The binder covers a largely helical surface of an Ogr/Delta-like zinc finger family protein from Aeromonas, where leucine, valine and methionine side chains form a nonpolar strip bordered by charged residues. The binder is a 78-residue minibinder that lays its third helix along this strip and its second helix against one end. All structures and binding outcomes here are computed predictions, untested by experiment.

Target sequence: MSAQRVMCNQCGGRGRIQKTYRMSVEVASLYCQCMDPMCGHTWVSTLSFSHTLTPSAKQCGEMVASLSRGLSPEEHRKLHESVIERQKVLDAEAAIERQKPVVTVRRAL

Starting binder sequence: GMIREMEAQAEAVMALARELGDKTLQRNLNNWMTAQIRAAARERDLEMKGRMAKRFLLQAHIMYVLLKMFVEKKRRNQ

Predicted starting complex, target first:
Amino acid sequence: MSAQRVMCNQCGGRGRIQKTYRMSVEVASLYCQCMDPMCGHTWVSTLSFSHTLTPSAKQCGEMVASLSRGLSPEEHRKLHESVIERQKVLDAEAAIERQKPVVTVRRAL
Amino acid sequence: GMIREMEAQAEAVMALARELGDKTLQRNLNNWMTAQIRAAARERDLEMKGRMAKRFLLQAHIMYVLLKMFVEKKRRNQ
Repeated sequence: MSAQRVMCNQCGGRGRIQKTYRMSVEVASLYCQCMDPMCGHTWVSTLSFSHTLTPSAKQCGEMVASLSRGLSPEEHRKLHESVIERQKVLDAEAAIERQKPVVTVRRAL
Repeated sequence: GMIREMEAQAEAVMALARELGDKTLQRNLNNWMTAQIRAAARERDLEMKGRMAKRFLLQAHIMYVLLKMFVEKKRRNQ
């Protein structure tokens, strides 16, 4: 309803976004039109990324990649083995949880 | 529970990061781990919360192992 709006700087009324031209993941041009046909103003605004407030959960991969470039081949293999072993432990715990019996309400009768 | 386990892992990671002495790394790791723990703590869906915790514990383990390798190298070179 009143989610995404632009304002006409000629009449002060509402505008609408007609077309978005995406220049990059961080920058777009918004082709806009005043909603008042008696005004008739059309214009281009810029939408751009400013800054991060909370880091993405994906940021870990970038830090791991950066640090891993400093590892010897042997150290990289040890890291790989540690990850594989940790994943096996987590998978085994998940499999055990799926085998546990389900207690039903009717047993209480 | 899950959140306490995440916090314990985060503390272990930060201890190694502090020993390395890279202030930018310390800041980035603390920000990332704090954000993940807060997000998991806010999640009401227990299945989703468990998946968030498990993902974090794996990722933080990887970071722990990496940092430990670098700390050990630093200790040998002193």

Each design is compared with the parent sequence, meaning the best so far. Swaps are always in the binder.

The Q36K variant, modelled in complex with the target, seems to bind about as well as the start. On helix 2, Q36 rests against target A57, whereas the lysine only grazes target T54 and P55. Binder A35 gains contact with target P55 and binder W32 loses target M63, so these small changes may cancel.

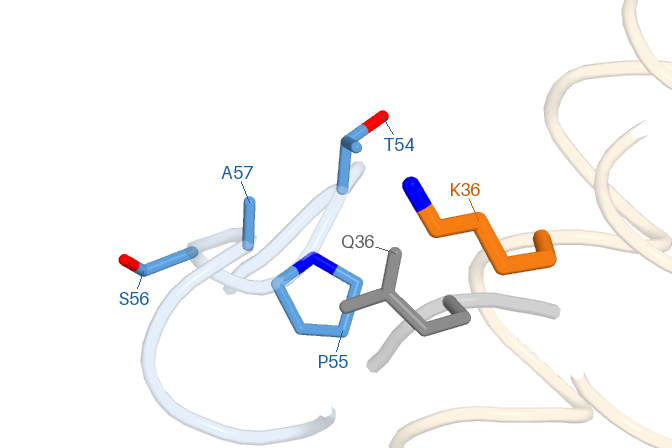
Q36K near target T54 to A57, with the old side chain in gray, the new one in orange and target residues in blue. Only one of the repeated predictions is pictured each time, with dashes for its possible hydrogen bonds; the text goes by what most predictions agree on, which may be fewer bonds.

The design with L29A and Q36I shows essentially no change in predicted affinity. Alanine gives up most of the contact that L29, on helix 2, makes with target M63, while position 36 shifts from target A57 to P55. New contacts from binder R42 and R55 to target H51 and T54, respectively, may compensate.

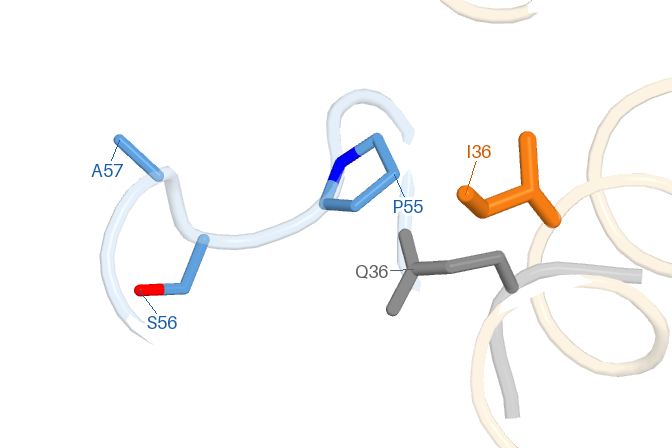
Q36I beside target P55, S56 and A57.

M69D is predicted to weaken binding. The helix 3 methionine nestles among target L71, E75, K78 and L79. The variant cannot be placed reliably, but a short, charged aspartate would plausibly suit neither the two leucines nor the nearby glutamate.

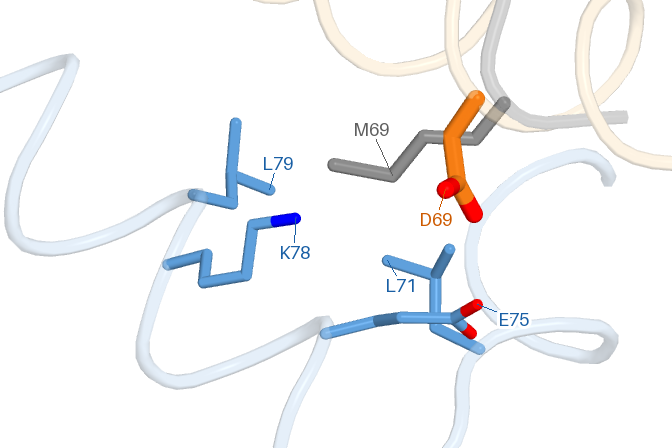
M69D among target L71, E75, K78 and L79.

Applied to the parent sequence, N28A with H61E disfavors binding in the model. N28 on helix 2 only brushes target Q59 and M63, while H61 on helix 3 hydrogen-bonds to target S82 and leans on R86. Losing the histidine seems the likelier cause, though the swaps come together and the variant's geometry is uncertain.

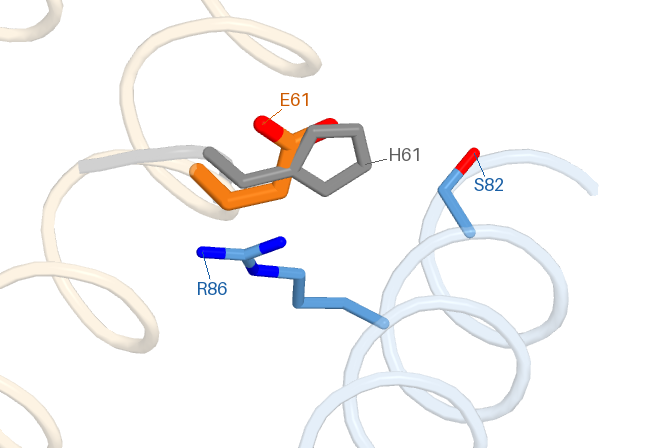
H61E with target S82 and R86.

For the modelled complex, N28L with L29M is roughly affinity-neutral. Leucine at 28 makes fuller contact with target M63 than asparagine does, and methionine at 29 keeps that same partner. Binder Q36 meanwhile loses target A57, and the added nonpolar contact brings no evident net benefit.

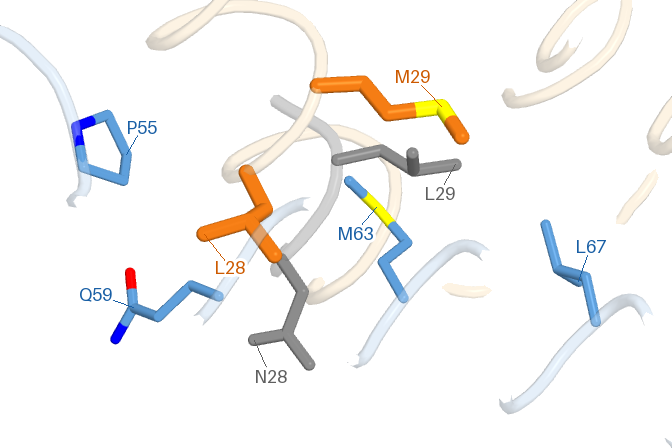
N28L and L29M near target P55, Q59, M63 and L67.

The variant carrying N28V and K73Y appears, as modelled, to be a weaker binder. K73 on helix 3 forms a salt bridge with target E75 and a hydrogen bond to the backbone of target G70. Tyrosine cannot supply that charge, which may explain the loss, although there is no dependable structure and the valine may contribute.

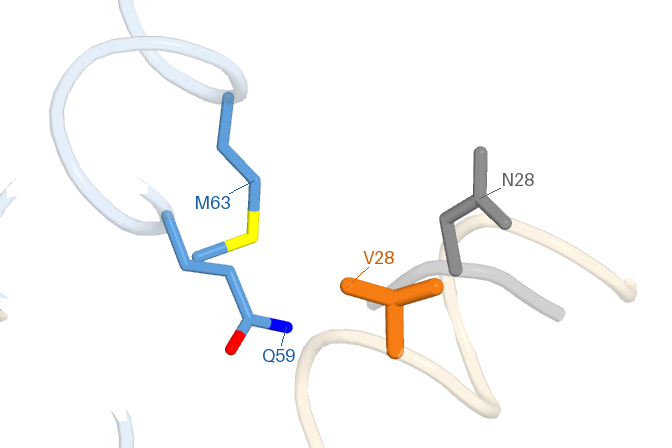
N28V next to target Q59 and M63.

Pairing N28M with W32N gives about the same computed affinity. On helix 2, tryptophan covers target C60 and M63, and the smaller asparagine keeps only C60. Methionine at 28 now lies against target Q59 and M63, perhaps replacing what the ring provides.

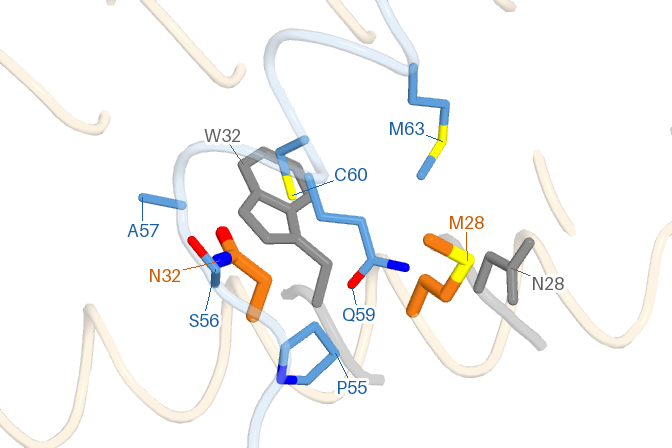
W32N and N28M around target P55, Q59, C60 and M63.

K54R is predicted to strengthen binding. The helix 3 lysine touches target L90, and arginine reaches both L90 and A94. Its broader end group may add enough contact to outweigh the like charge of nearby target R98. Elsewhere, binder A35 gains target P55 and binder Q36 loses target A57. This design becomes the parent sequence.

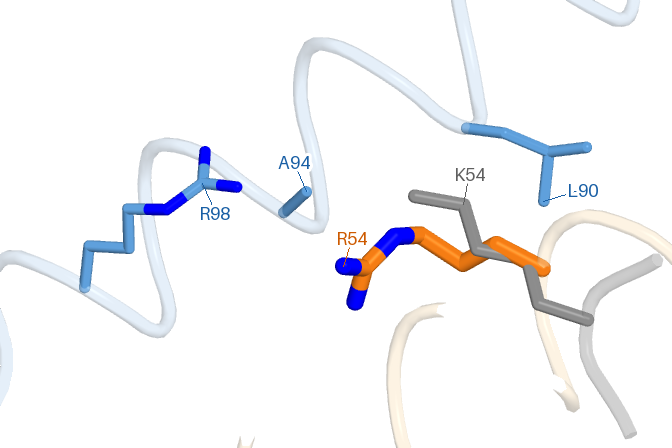
K54R with target L90, A94 and R98.

Applied to this parent sequence, I62T with M63L strongly favors predicted binding. Both sit midway along helix 3. Threonine retains isoleucine's contacts with target V64 and V83. Binder M63 touches only target M63 in the parent, whereas leucine engages target C60, M63 and V64. A closer fit of branched leucine to this nonpolar patch is a reasonable explanation, but neither swap is tested alone. Both are carried forward.

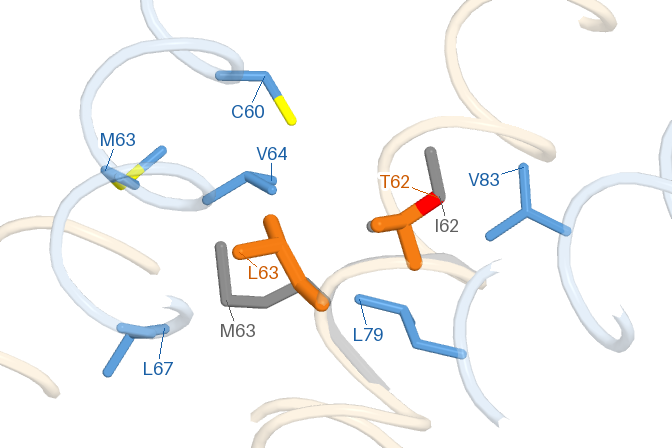
M63L and I62T against target C60, M63, V64 and V83.

In the modelled complex, T62M is an affinity-reducing swap. Methionine meets the same target residues as threonine, V64 and V83, so the contacts do not explain the drop. The site may prefer a compact, beta-branched side chain to a long, flexible one.

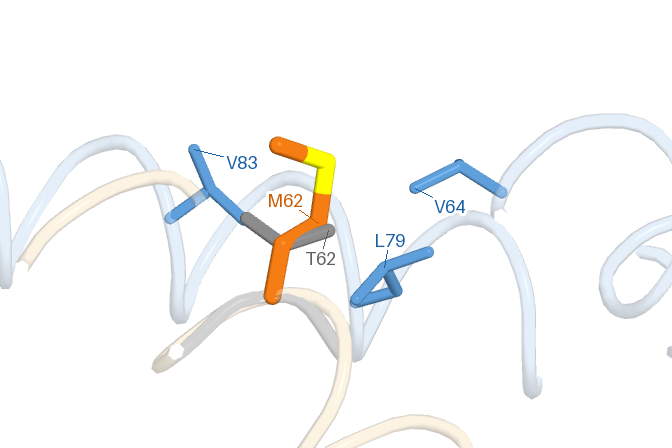
T62M near target V64, L79 and V83.

The design combining N31E and F70K is modelled as a stronger binder. Position 31 on helix 2 has no stable target contact before or after. On helix 3, F70 touches target L67, G70 and L71, while lysine keeps only L67. Binder E5 gains a salt bridge to target R86 and binder L67 meets target L67, although binder L63 and L66 lose target C60 and L71, respectively. The benefit may thus be indirect and cannot be assigned to either swap. Both enter the parent sequence.

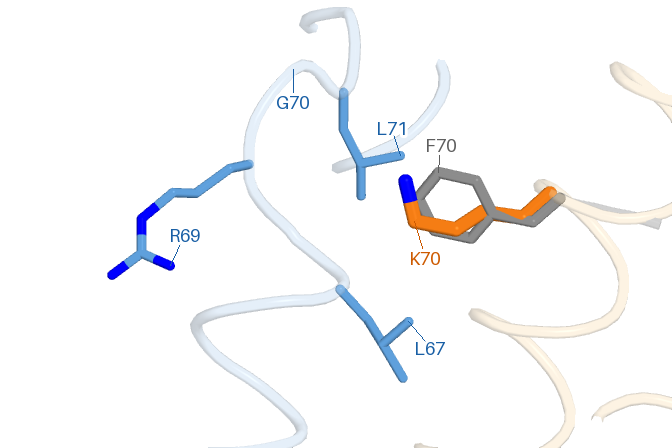
F70K beside target L67, R69, G70 and L71.

Variant Q36F yields no appreciable change in predicted affinity. Glutamine has no lasting target contact in this parent, and phenylalanine settles against target T54 and P55, while binder L58 loses target V83. As with lysine and isoleucine here, contact at this edge seems to matter little.

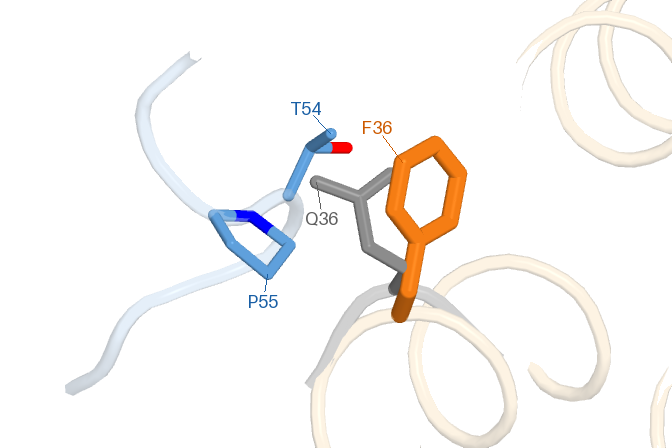
Q36F with target T54 and P55.

L29Y together with L58Q is expected to weaken binding greatly. Tyrosine keeps target M63 and adds L67. On helix 3, L58 lies among target V83, R86, Q87 and L90; glutamine stays against the last three and hydrogen-bonds to the backbone of V83 and Q87. Target R86 also trades its salt bridge with binder E5 for a hydrogen bond with binder Q9. Burying a polar amide may cost more than the new bonds return, though the tyrosine could share responsibility.

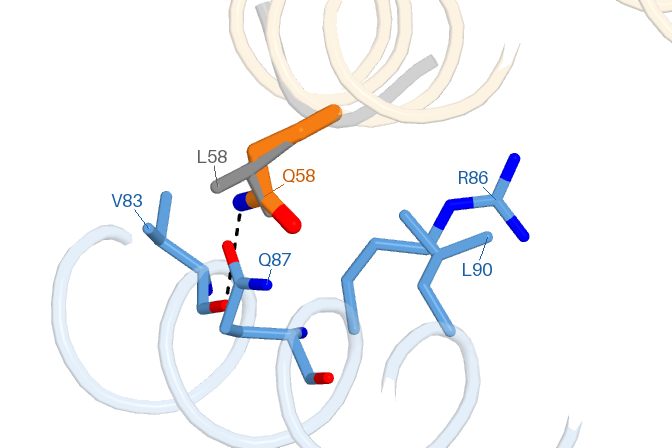
L58Q among target V83, R86, Q87 and L90.

Introduced into the parent sequence, N28Y disfavors computed binding. The ring presses on target Q59 and M63, which asparagine scarcely reaches. Binder W32 exchanges target M63 for P55, binder A35 gains target T54, and binder L58 loses target V83. The bulky ring may displace more useful contacts than it adds.

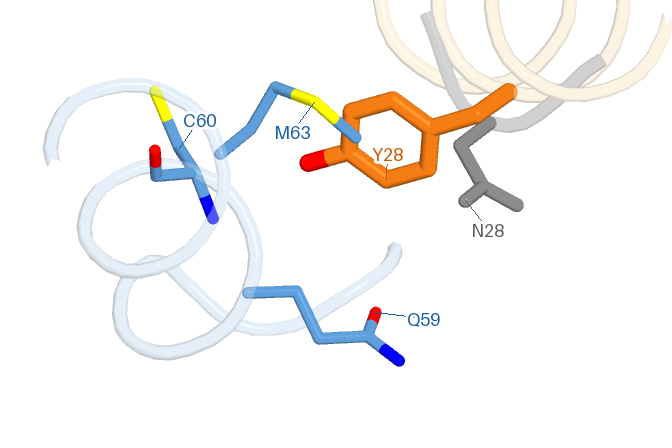
N28Y near target Q59, C60 and M63.

T62Y is a strongly affinity-reducing swap in the predicted complex. Tyrosine keeps threonine's partners, target V64 and V83, and also reaches L79. Taken with the methionine result, this suggests a confined site where a large ring crowds the helices.

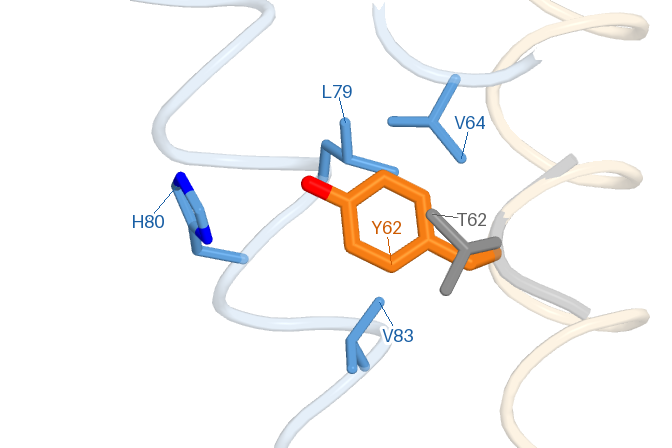
T62Y with target V64, L79, H80 and V83.

The variant with A35L and H61Q is modelled as a far weaker binder. Leucine on helix 2 turns a glancing contact with target P55 into a fuller one. Glutamine preserves histidine's hydrogen bond to target S82 and its contact with R86, while binder L58 loses target L90. These modest changes do not explain so large a loss, and the two swaps cannot be separated.

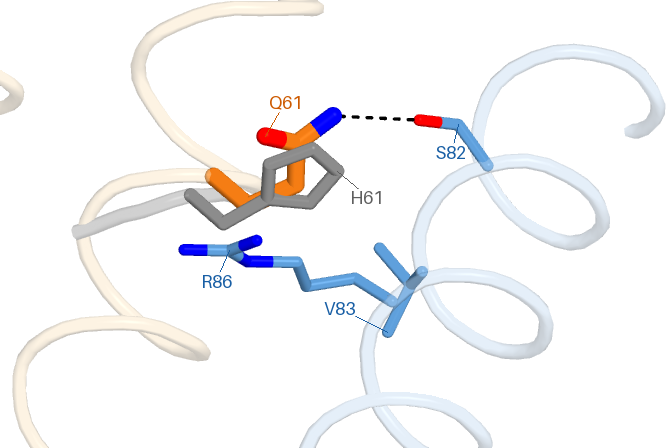
H61Q beside target S82, V83 and R86.

The best design overall carries N31E, K54R, I62T, M63L and F70K. It is predicted to bind far better than the start, and its interface is modelled with confidence.

Final binder sequence: GMIREMEAQAEAVMALARELGDKTLQRNLNEWMTAQIRAAARERDLEMKGRMARRFLLQAHTLYVLLKMKVEKKRRNQ

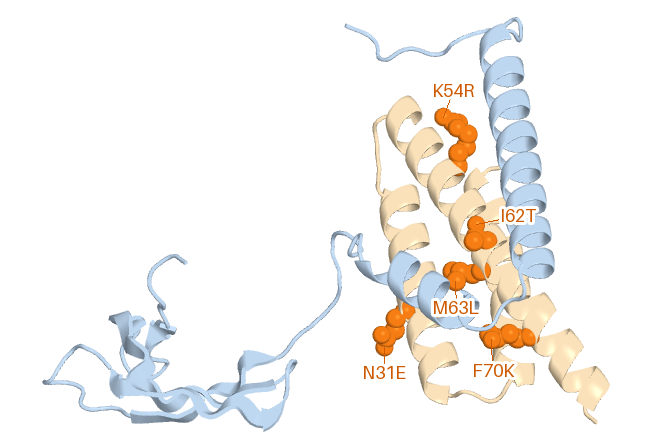
The final complex, with the target in pale blue, the binder in pale orange and side chains that differ from the start as orange spheres.

The predictions favor a binder whose third helix presents a mostly aliphatic face: L58 against target V83 and L90, L63 against target M63 and V64, and V65, L66 and M69 around target L79. Within this face, position 62 does best with a compact side chain such as threonine. Polar residues line the margins, with binder H61 bonding to target S82, binder K73 pairing with target E75, and binder E5 on helix 1 pairing with target R86. Arginine is preferred to lysine at 54, and position 70 need not be aromatic.

The models disfavor long or bulky residues at 62, aspartate at 69 and tyrosine at 28. On the less certain evidence of paired swaps, they also argue against replacing binder L58, H61 or K73. Helix 2 tolerates several changes at 28, 29, 32 and 36, but extra contact there brings no predicted gain.